# Editing a minibinder against a barstar domain protein

The target is a barstar (barnase inhibitor) domain-containing protein from Roseibium album.

Target sequence: MKRNIKGLTAGLSPLSRQTILQVESLAGAADVIETVDEARRAQKFDFDGNLMRTWPELVEEMGAGLGFQSGNNGYDFVLAAYRDCMRDVIDDHEAGVLLVISNAGRLLNRDRKYSFSQWVELIGDVALYAGETITDGQWWDRGPRYFKVILEVASSARTSRRS

Starting minibinder: MEDKIEIRRYSAPGVEAEIITKGGEMILNIASEKPLKSISKDLKGKSVEEAEKFLEEFIKKYLS

The two are predicted to dock like this:
């Protein structure tokens, strides 16, 4: 009713400019991922929003999973540093990157400094970076790279009350 | 408690956009094809209708 939403298949297409996609079931998402060549070939990284309710928790989990070392305590790892590390992750994965976040309703929901909206803005910046064509005439030249984020969300019509 | 997330998606020739809400937060993302550009606006305190009006005005200027 409130949504005029393309299905997950359309959102996963490299032709779609949608970066943040939502699903109500990761099991169903896994089947769809296999049907889209670029999503199937992408490096997949799974994260649990229950473990990333604050910025320090997010940095710890994603740093470990994506292979960037913050070296920093908590909030000393600022948004700009996270953005730069995510851009490095894009540059390290020629086949592309697919982030899969379970329990996304918990993501940054207990943080007092950095919001979900600020994280979404950073993801958009990383997606724009991934989509660039670099034509410097040098060995690091590249075409666009695949980058998508799947958020597992509760149904808008039926929110779980088991907390 | 988990926050409820809703994503509303919109399209026009050369433009894709979304309004994302989570808890009390709202963000409007607009992506254009040429130039390849992304605009993100934190719309805390605005209604979805106000965000949709902003987006409609943006698309009209983009297509003009």
């Amino acid at each position: 009713m409130k949504r005029n939403i393309k299905g997950l298949t359309a959102g996963l297409s490299p032709l779609s400019r949608q970066t943040i996609l939502q699903v109500e079931s990761l099991a169903g998402a896994a089947d769809v991922i296999e049907t889209v060549d670029e999503a199937r070939r992408a490096q997949k990284f799974d994260f649990d929003g229950n473990l990333m309710r604050t910025w320090p928790e997010l940095v710890e989990e994603m740093g470990a999973g994506l292979g960037f070392q913050s070296g920093n305590n908590g909030y000393d790892f600022v948004l700009a540093a996270y953005r730069d590390c995510m851009r490095d992750v894009i540059d390290d994965h020629e086949a592309g990157v697919l982030l899969v976040i379970s329990n996304a309703g918990r993501l940054l929901n207990r943080d007092r400094k950095y919001s979900f909206s600020q994280w979404v803005e950073l993801i958009g910046d990383v997606a724009l970076y991934a989509g660039e064509t670099i034509t410097d005439g040098q060995w690091w030249d590249r075409g666009p790279r695949y980058f998508k984020v799947i958020l597992e969300v509760a149904s808008s019509a039926r929110t779980s009350r088991r907390s | 408690m988990e926050d409820k997330i809703e994503i509303r998606r919109y399209s026009a020739p050369g433009v894709e956009a979304e309004i994302i809400t989570k808890g009390g937060e709202m963000i409007l993302n607009i992506a254009s094809e040429k130039p390849l550009k992304s605009i993100s606006k934190d719309l805390k305190g605005k209604s979805v209708e106000e965000a949709e009006k902003f987006l409609e005005e943006f698309i009209k200027k983009y297509l003009s």

Every structure and outcome here is a computed prediction, untested by experiment.

## Round 1: E6Y

Does E6Y compromise binding relative to the reference, the best design so far, which for now is the starting sequence? Yes, predicted binding is weaker. Binder E6, on the first strand, only grazes target Q22, and with tyrosine there the complex has no reliable placement. So slight a contact does not explain the loss. The edit is dropped.

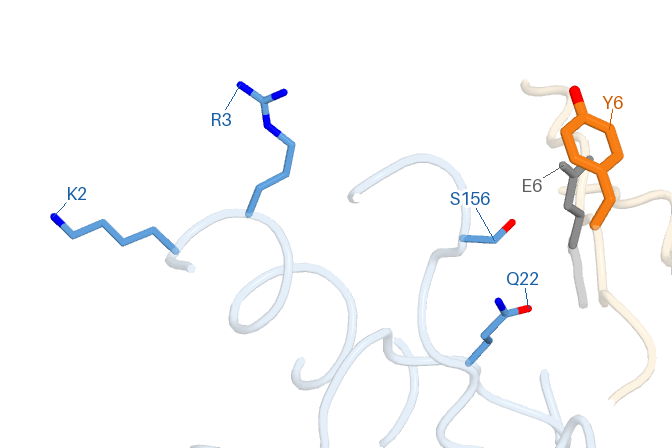
E6Y near target K2, R3 and Q22, with the old side chain gray, the new one orange and target residues blue. Throughout, dashed lines are the polar contacts of just the one model drawn; some don't hold up in repeat predictions, and the text doesn't count them.

## Round 2: R9S

Is R9S beneficial, detrimental or neutral? Neutral, by prediction. On the first strand, binder R9 packs against target Q18 and hydrogen-bonds to it and to the backbone of target I20. Serine keeps only the bond to Q18, but adds a backbone pairing with target N4, while binder I7, E16 and E18 gain contacts. These gains may offset the lost reach of arginine. The reference keeps R9.

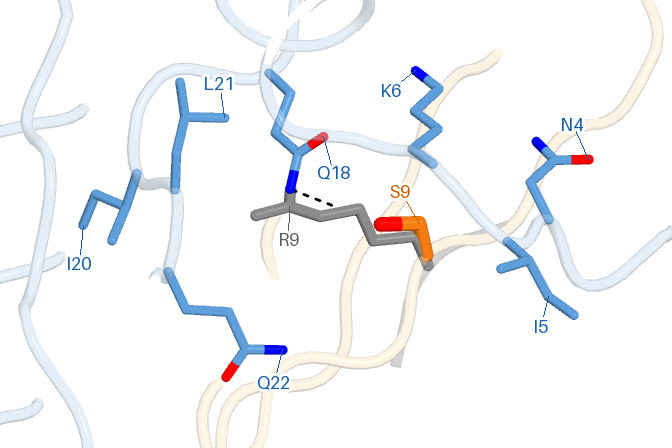
R9S with target N4, Q18 and I20.

## Round 3: V15I and A31Q

Could V15I with A31Q weaken the interaction? Unlikely; the pair is predicted to strengthen it. Binder V15 and A31, on the second and third strands, both just brush target R17. Afterwards Q31 still does, I15 has no consistent contact, and binder E16 loses its bond to the R17 backbone. The contacts do not account for the gain, and neither edit can be credited alone. Both enter the reference.

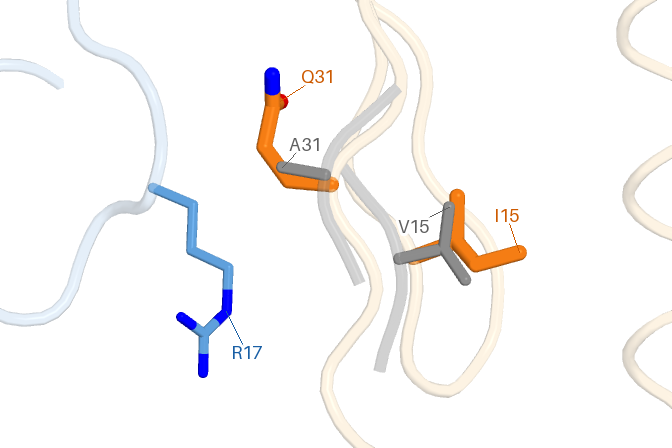
V15I and A31Q near target R17.

## Round 4: D3Y

Does D3Y make the binder hold the target better? No, it is predicted to bind worse. Binder D3, in the opening loop, packs on target G105 and shares a backbone hydrogen bond with it. Tyrosine keeps the bond but packs on target N109 instead. Binder I5 gains target F116, while binder K22 stops packing on target L107. Glycine allows a close approach, which may suit the short aspartate better than a ring. D3 stays.

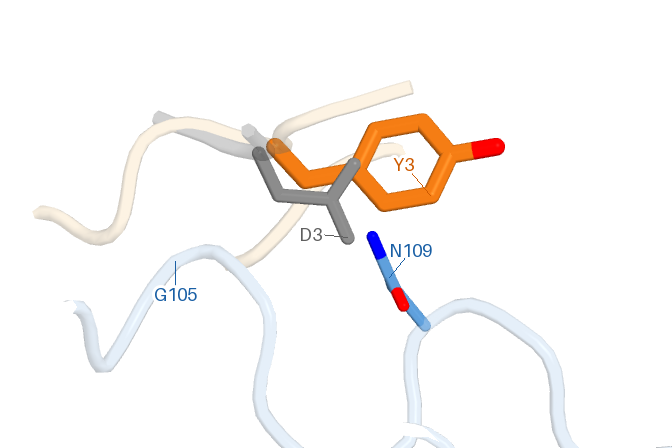
D3Y with target G105 and N109.

## Round 5: E6Q and E25R

Do E6Q and E25R together compromise binding? Yes, severely in the prediction, which no longer settles on a pose. Binder E6 has only its faint contact with target Q22. Binder E25, on the third strand, hydrogen-bonds to target S115 and S117 and to the backbone of F116 and S117, where a helix begins. A carboxylate suits such hydrogen-bond donors and arginine does not. E25R is therefore the likelier cause, though the pairing leaves that open. Both edits are dropped.

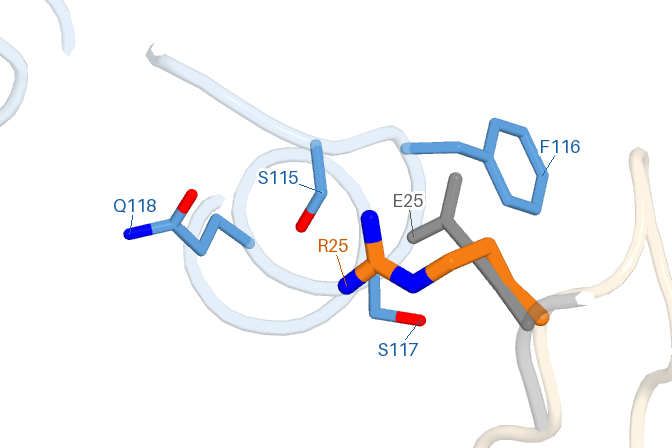
E25R near target S115, F116 and S117, with the variant laid onto the earlier design's pose.

## Round 6: I20A

Would you call I20A beneficial, detrimental or neutral? Strongly detrimental, as modelled. Binder I20, on the second strand, packs against the ring of target F116. With alanine, the binder cannot be placed with any certainty. A lone methyl group probably leaves too much of this hydrophobic patch unfilled, so isoleucine remains.

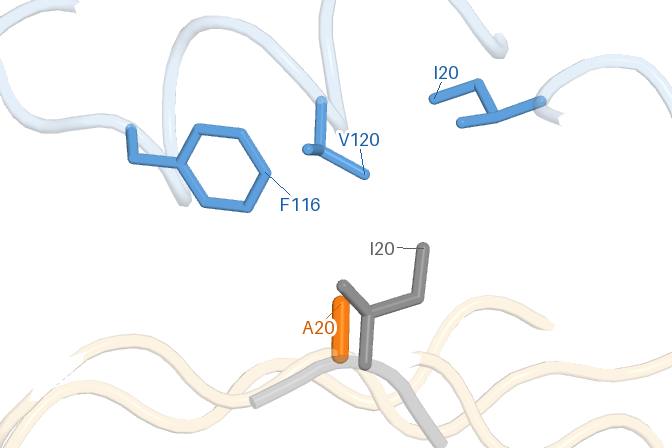
Binder edit I20A with target I20, F116 and V120.

## Round 7: E52D

Could E52D weaken the interaction? Yes, it is expected to. Binder E52, in the helix, packs on target M1. Aspartate makes no lasting contact, and binder R8 also loses its packing on target R3. The charge is unchanged, so the cost may come from shorter reach or from aspartate's poorer fit in helices. The reference keeps E52.

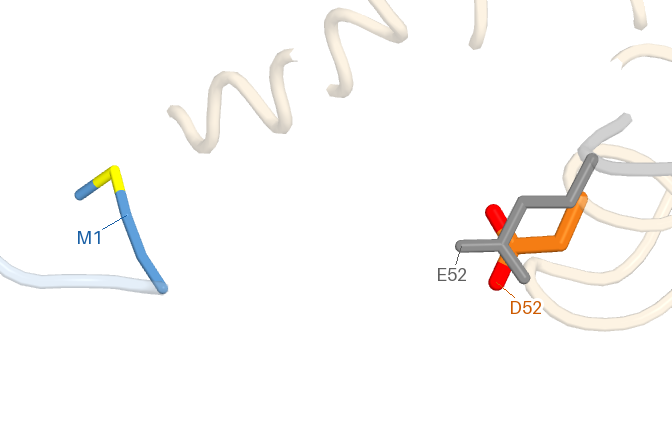
E52D near target M1.

## Round 8: E33P

Does E33P improve binding? No, computed binding falls. Binder E33 lies in a loop and packs on target R17, and the proline variant has no dependable pose. Proline removes a negative charge beside an arginine and also restricts the backbone. Either could matter, and the edit is left behind.

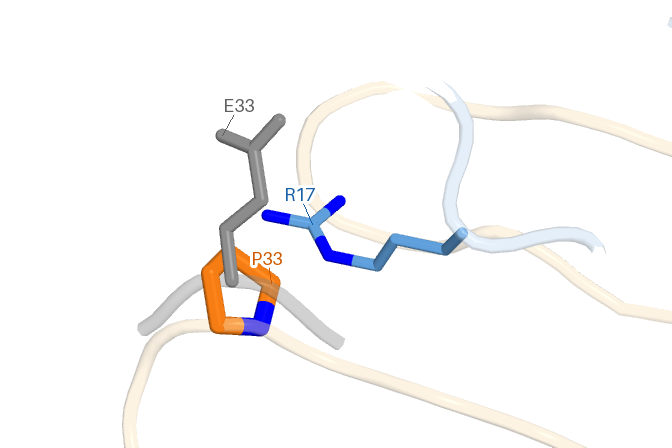
E33P near target R17.

## Round 9: I20L

Does I20L compromise binding relative to the reference? No, it is predicted to match it. The binder's isoleucine packs on target F116, whereas leucine packs on target I20 and V120. Binder E16 gains bonds to the target backbone and binder L36 reaches target L128, while binder K22 loses its packing on target L107. Set beside alanine, this suggests that the patch needs hydrophobic bulk but accepts more than one shape. With no clear gain, the reference is unchanged.

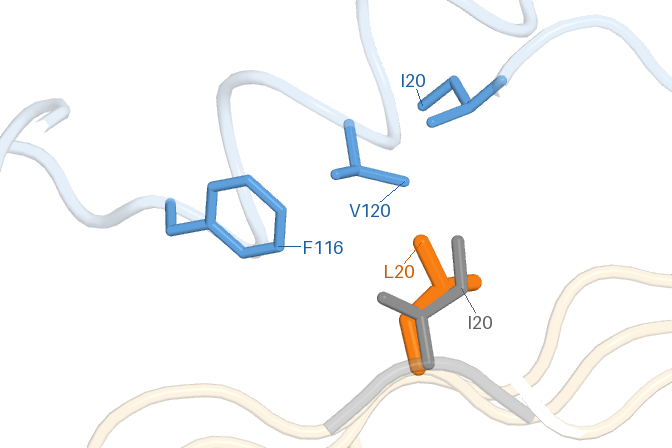
Binder edit I20L with target I20, F116 and V120.

## Round 10: E25S

Is E25S helpful, harmful or neutral? Harmful, according to the prediction. Binder E25 makes a cluster of hydrogen bonds across target S115, F116 and S117, but serine only skims the last two. Tested alone, this edit supports the suspicion from round 5: being polar seems insufficient without glutamate's reach and charge. E25 stays.

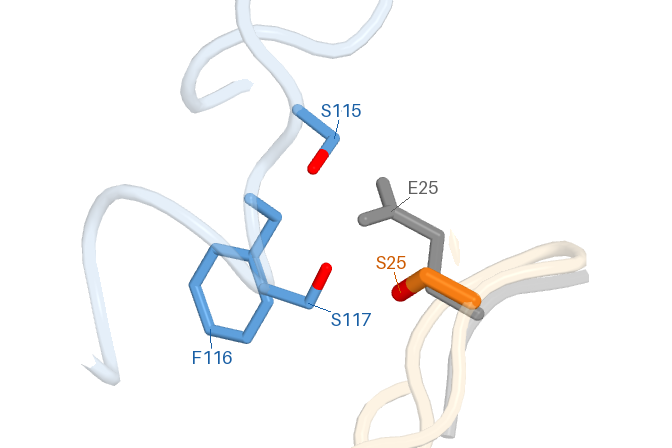
E25S with target S115, F116 and S117.

## Round 11: D3T and I20Y

Could D3T with I20Y weaken the interaction? Yes, a large loss is predicted. Binder D3 rests on target G105 and binder I20 on target F116, and changing both leaves the pose unresolved. Branched threonine may disturb the loop, and tyrosine may crowd a patch that accommodates isoleucine or leucine. Their effects cannot be separated, and neither is kept.

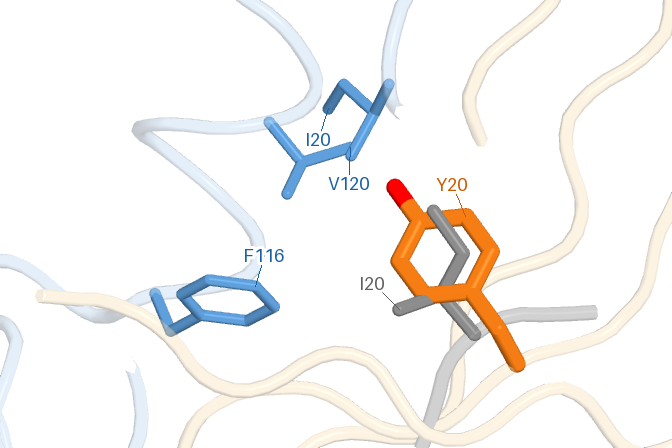
Binder edit I20Y near target I20, F116 and V120, with the variant laid onto the earlier design's pose.

## Round 12: D3E

Does D3E give a better binder? No, modelled binding is worse. Binder D3 sits closely against target G105, while the glutamate variant yields no trustworthy placement. Keeping the negative charge is evidently not enough. As with tyrosine, the side chain may be too large for this spot, so aspartate is retained.

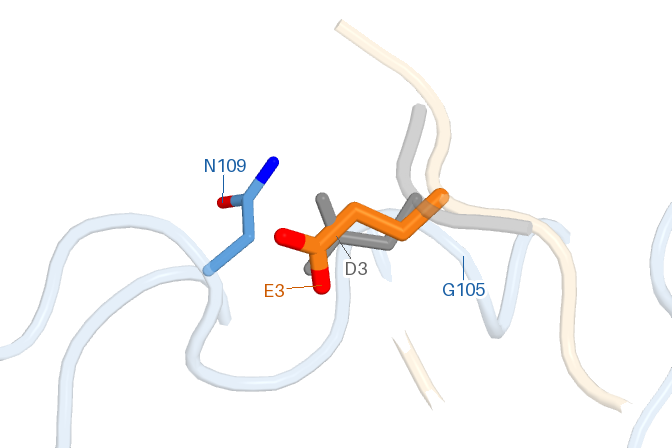
D3E near target G105 and N109.

## Round 13: N29L

Does N29L compromise binding? No, it is a large predicted improvement. Binder N29, on the third strand, lightly touches target V120, and leucine lightly touches V120 and G124. More changes nearby: binder L36 packs on target L128 and E132, and binder S38 bonds to the G124 backbone. Binder R9 loses its bond to target I20, and binder E25 its packing on target S115.

Replacing a polar amide with a hydrophobic side chain may let the sheet settle along this target helix. N29L joins the reference.

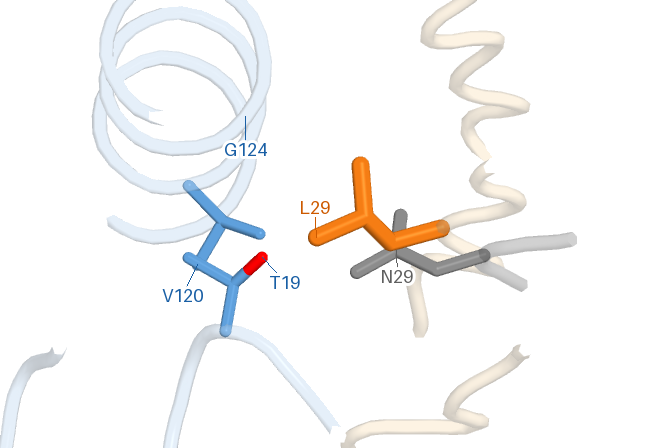
N29L with target T19, V120 and G124.

## Round 14: L36K and K61L

Taken together, are L36K and K61L beneficial, detrimental or neutral? They are computed to be neutral. Binder L36, in a loop, packs on target L128 and E132. Lysine keeps L128 and trades E132 for G131, also bonding to its backbone, so its long chain may stand in for leucine. Binder position 61, in the helix, has no regular target contact either way. The edits could mask each other, and neither is adopted.

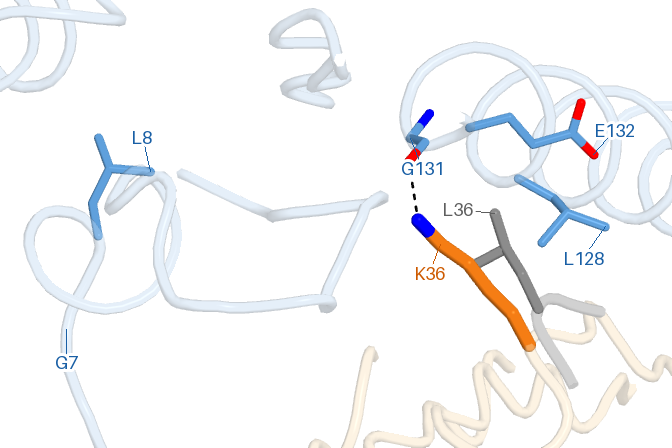
L36K with target L128, G131 and E132.

## Round 15: K22M

Could K22M weaken the interaction? Yes, the prediction is much weaker. Binder K22, on the second strand, packs on target G105, L107 and F116 and hydrogen-bonds to the L107 backbone. Methionine keeps G105 and F116 but loses L107. Binder M1, L36 and S38 also lose contacts, although binder I27 gains target E121. Methionine resembles lysine's stem without its amine, which suggests that the charged tip anchors this region. K22 stays.

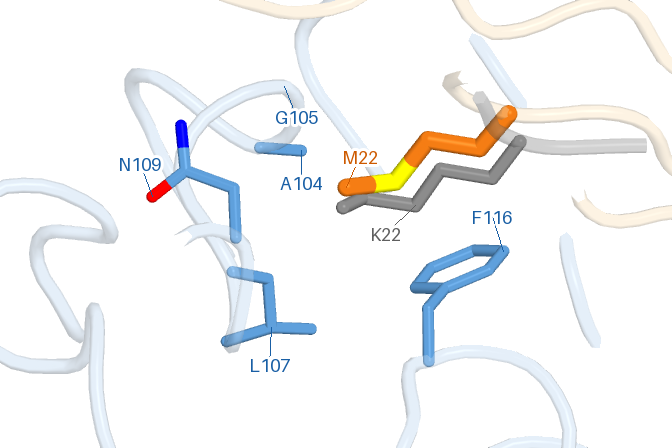
K22M with target G105, L107 and F116.

## Round 16: K22F

Does K22F make the binder bind better? No, predicted binding drops sharply. Lysine's contacts with target G105, L107 and F116 give way to an uncertain pose. A ring might seem a natural partner for target F116, but like methionine it cannot donate the hydrogen bond to the L107 backbone, and it is bulkier too. Lysine is kept again.

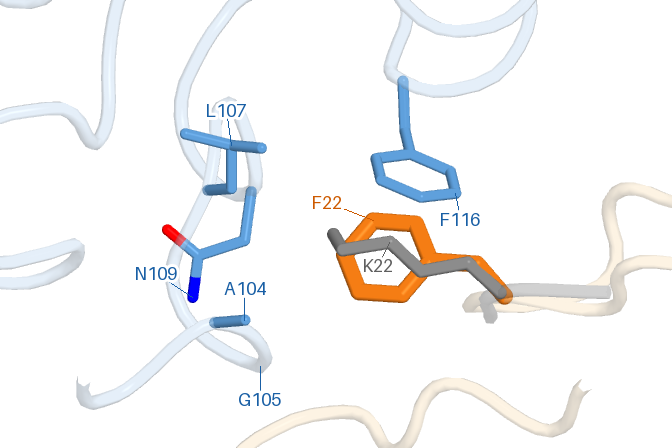
K22F near target G105, L107 and F116.

## Round 17: K61E

Does K61E compromise binding relative to the reference? No, it is a predicted improvement. Neither residue at this binder helix position keeps in touch with the target. Elsewhere, binder R9 gains packing on target L21, and binder E16 on target Q18. The effect looks indirect, perhaps through overall charge or the binder's own fold, and the contacts do not settle which. K61E is carried forward.

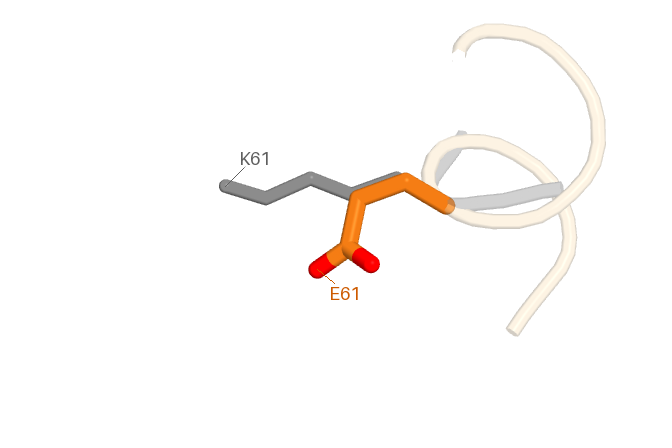
K61E, with no target residue close enough to be drawn.

## Round 18: E25N and L36I

Do E25N and L36I together count as beneficial, detrimental or neutral? Highly detrimental, by prediction. Asparagine reduces binder E25's hydrogen bonds with target S115, F116 and S117 to glancing contacts. Isoleucine at binder position 36 keeps target L128 but loses E132. Binder I5, R9 and E16 also lose packing. The result agrees with E25S, though L36I may share the blame. Both are dropped.

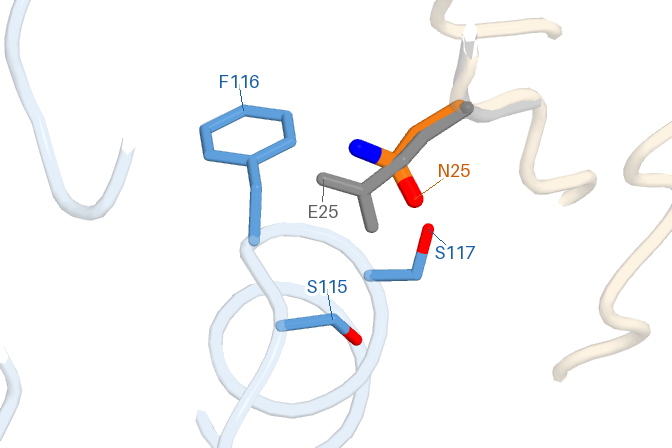
E25N with target S115, F116 and S117.

## Round 19: D3Y

Could D3Y weaken the interaction now that the reference includes N29L and K61E? Yes, and the predicted loss is large. Tyrosine again keeps the backbone bond to target G105 while shifting its packing to target N109. Binder I27 gains target E121, but binder I7 loses its backbone bond to target Q22, and binder E16 loses target S16. The ring may be nudging the sheet out of place. D3 remains.

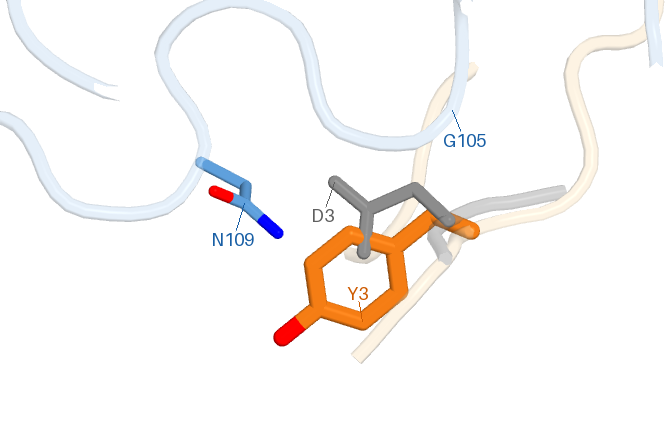
D3Y with target G105 and N109.

## What this target wants from a binder

The best design is the reference from round 17, carrying V15I, N29L, A31Q and K61E. It is predicted to bind far better than the start, with a confidently modelled interface.

Final sequence: MEDKIEIRRYSAPGIEAEIITKGGEMILLIQSEKPLKSISKDLKGKSVEEAEKFLEEFIKEYLS

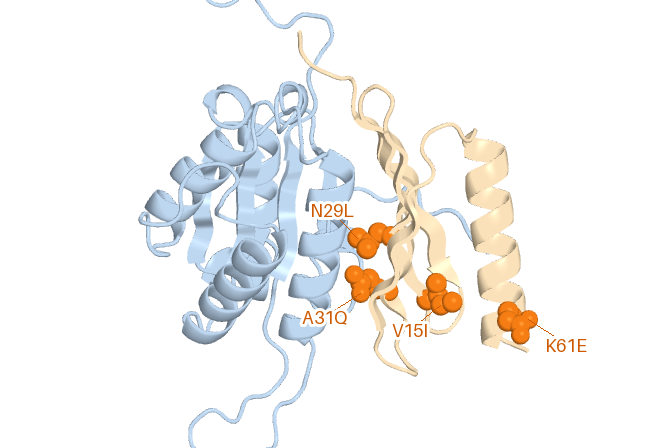
The whole final complex, with the target pale blue, the binder pale orange and the side chains that differ from the start as orange spheres.

The predictions favor a hydrophobic sheet face held by precise polar contacts. Binder position 20 needs isoleucine or leucine against target I20, F116 and V120. Leucine at binder position 29, over target G124, gives the largest gain. Binder I5, I7 and I27 extend this packing, though they were never varied.

Around that face, the predictions favor three binder residues: lysine at 22 for the target L107 backbone, glutamate at 25 for target S115 to S117, and compact aspartate at 3 against target G105. Binder positions 9 and 36 appear more flexible. Glutamate is preferred at 61, and I15 with Q31 as a pair, for reasons the contacts leave unclear.

The changes to avoid in the binder are shrinking I20, making K22 hydrophobic, shortening E25 and enlarging D3. Even the peripheral E6, E33 and E52 deserve care, since the single replacements tried there all lower predicted binding.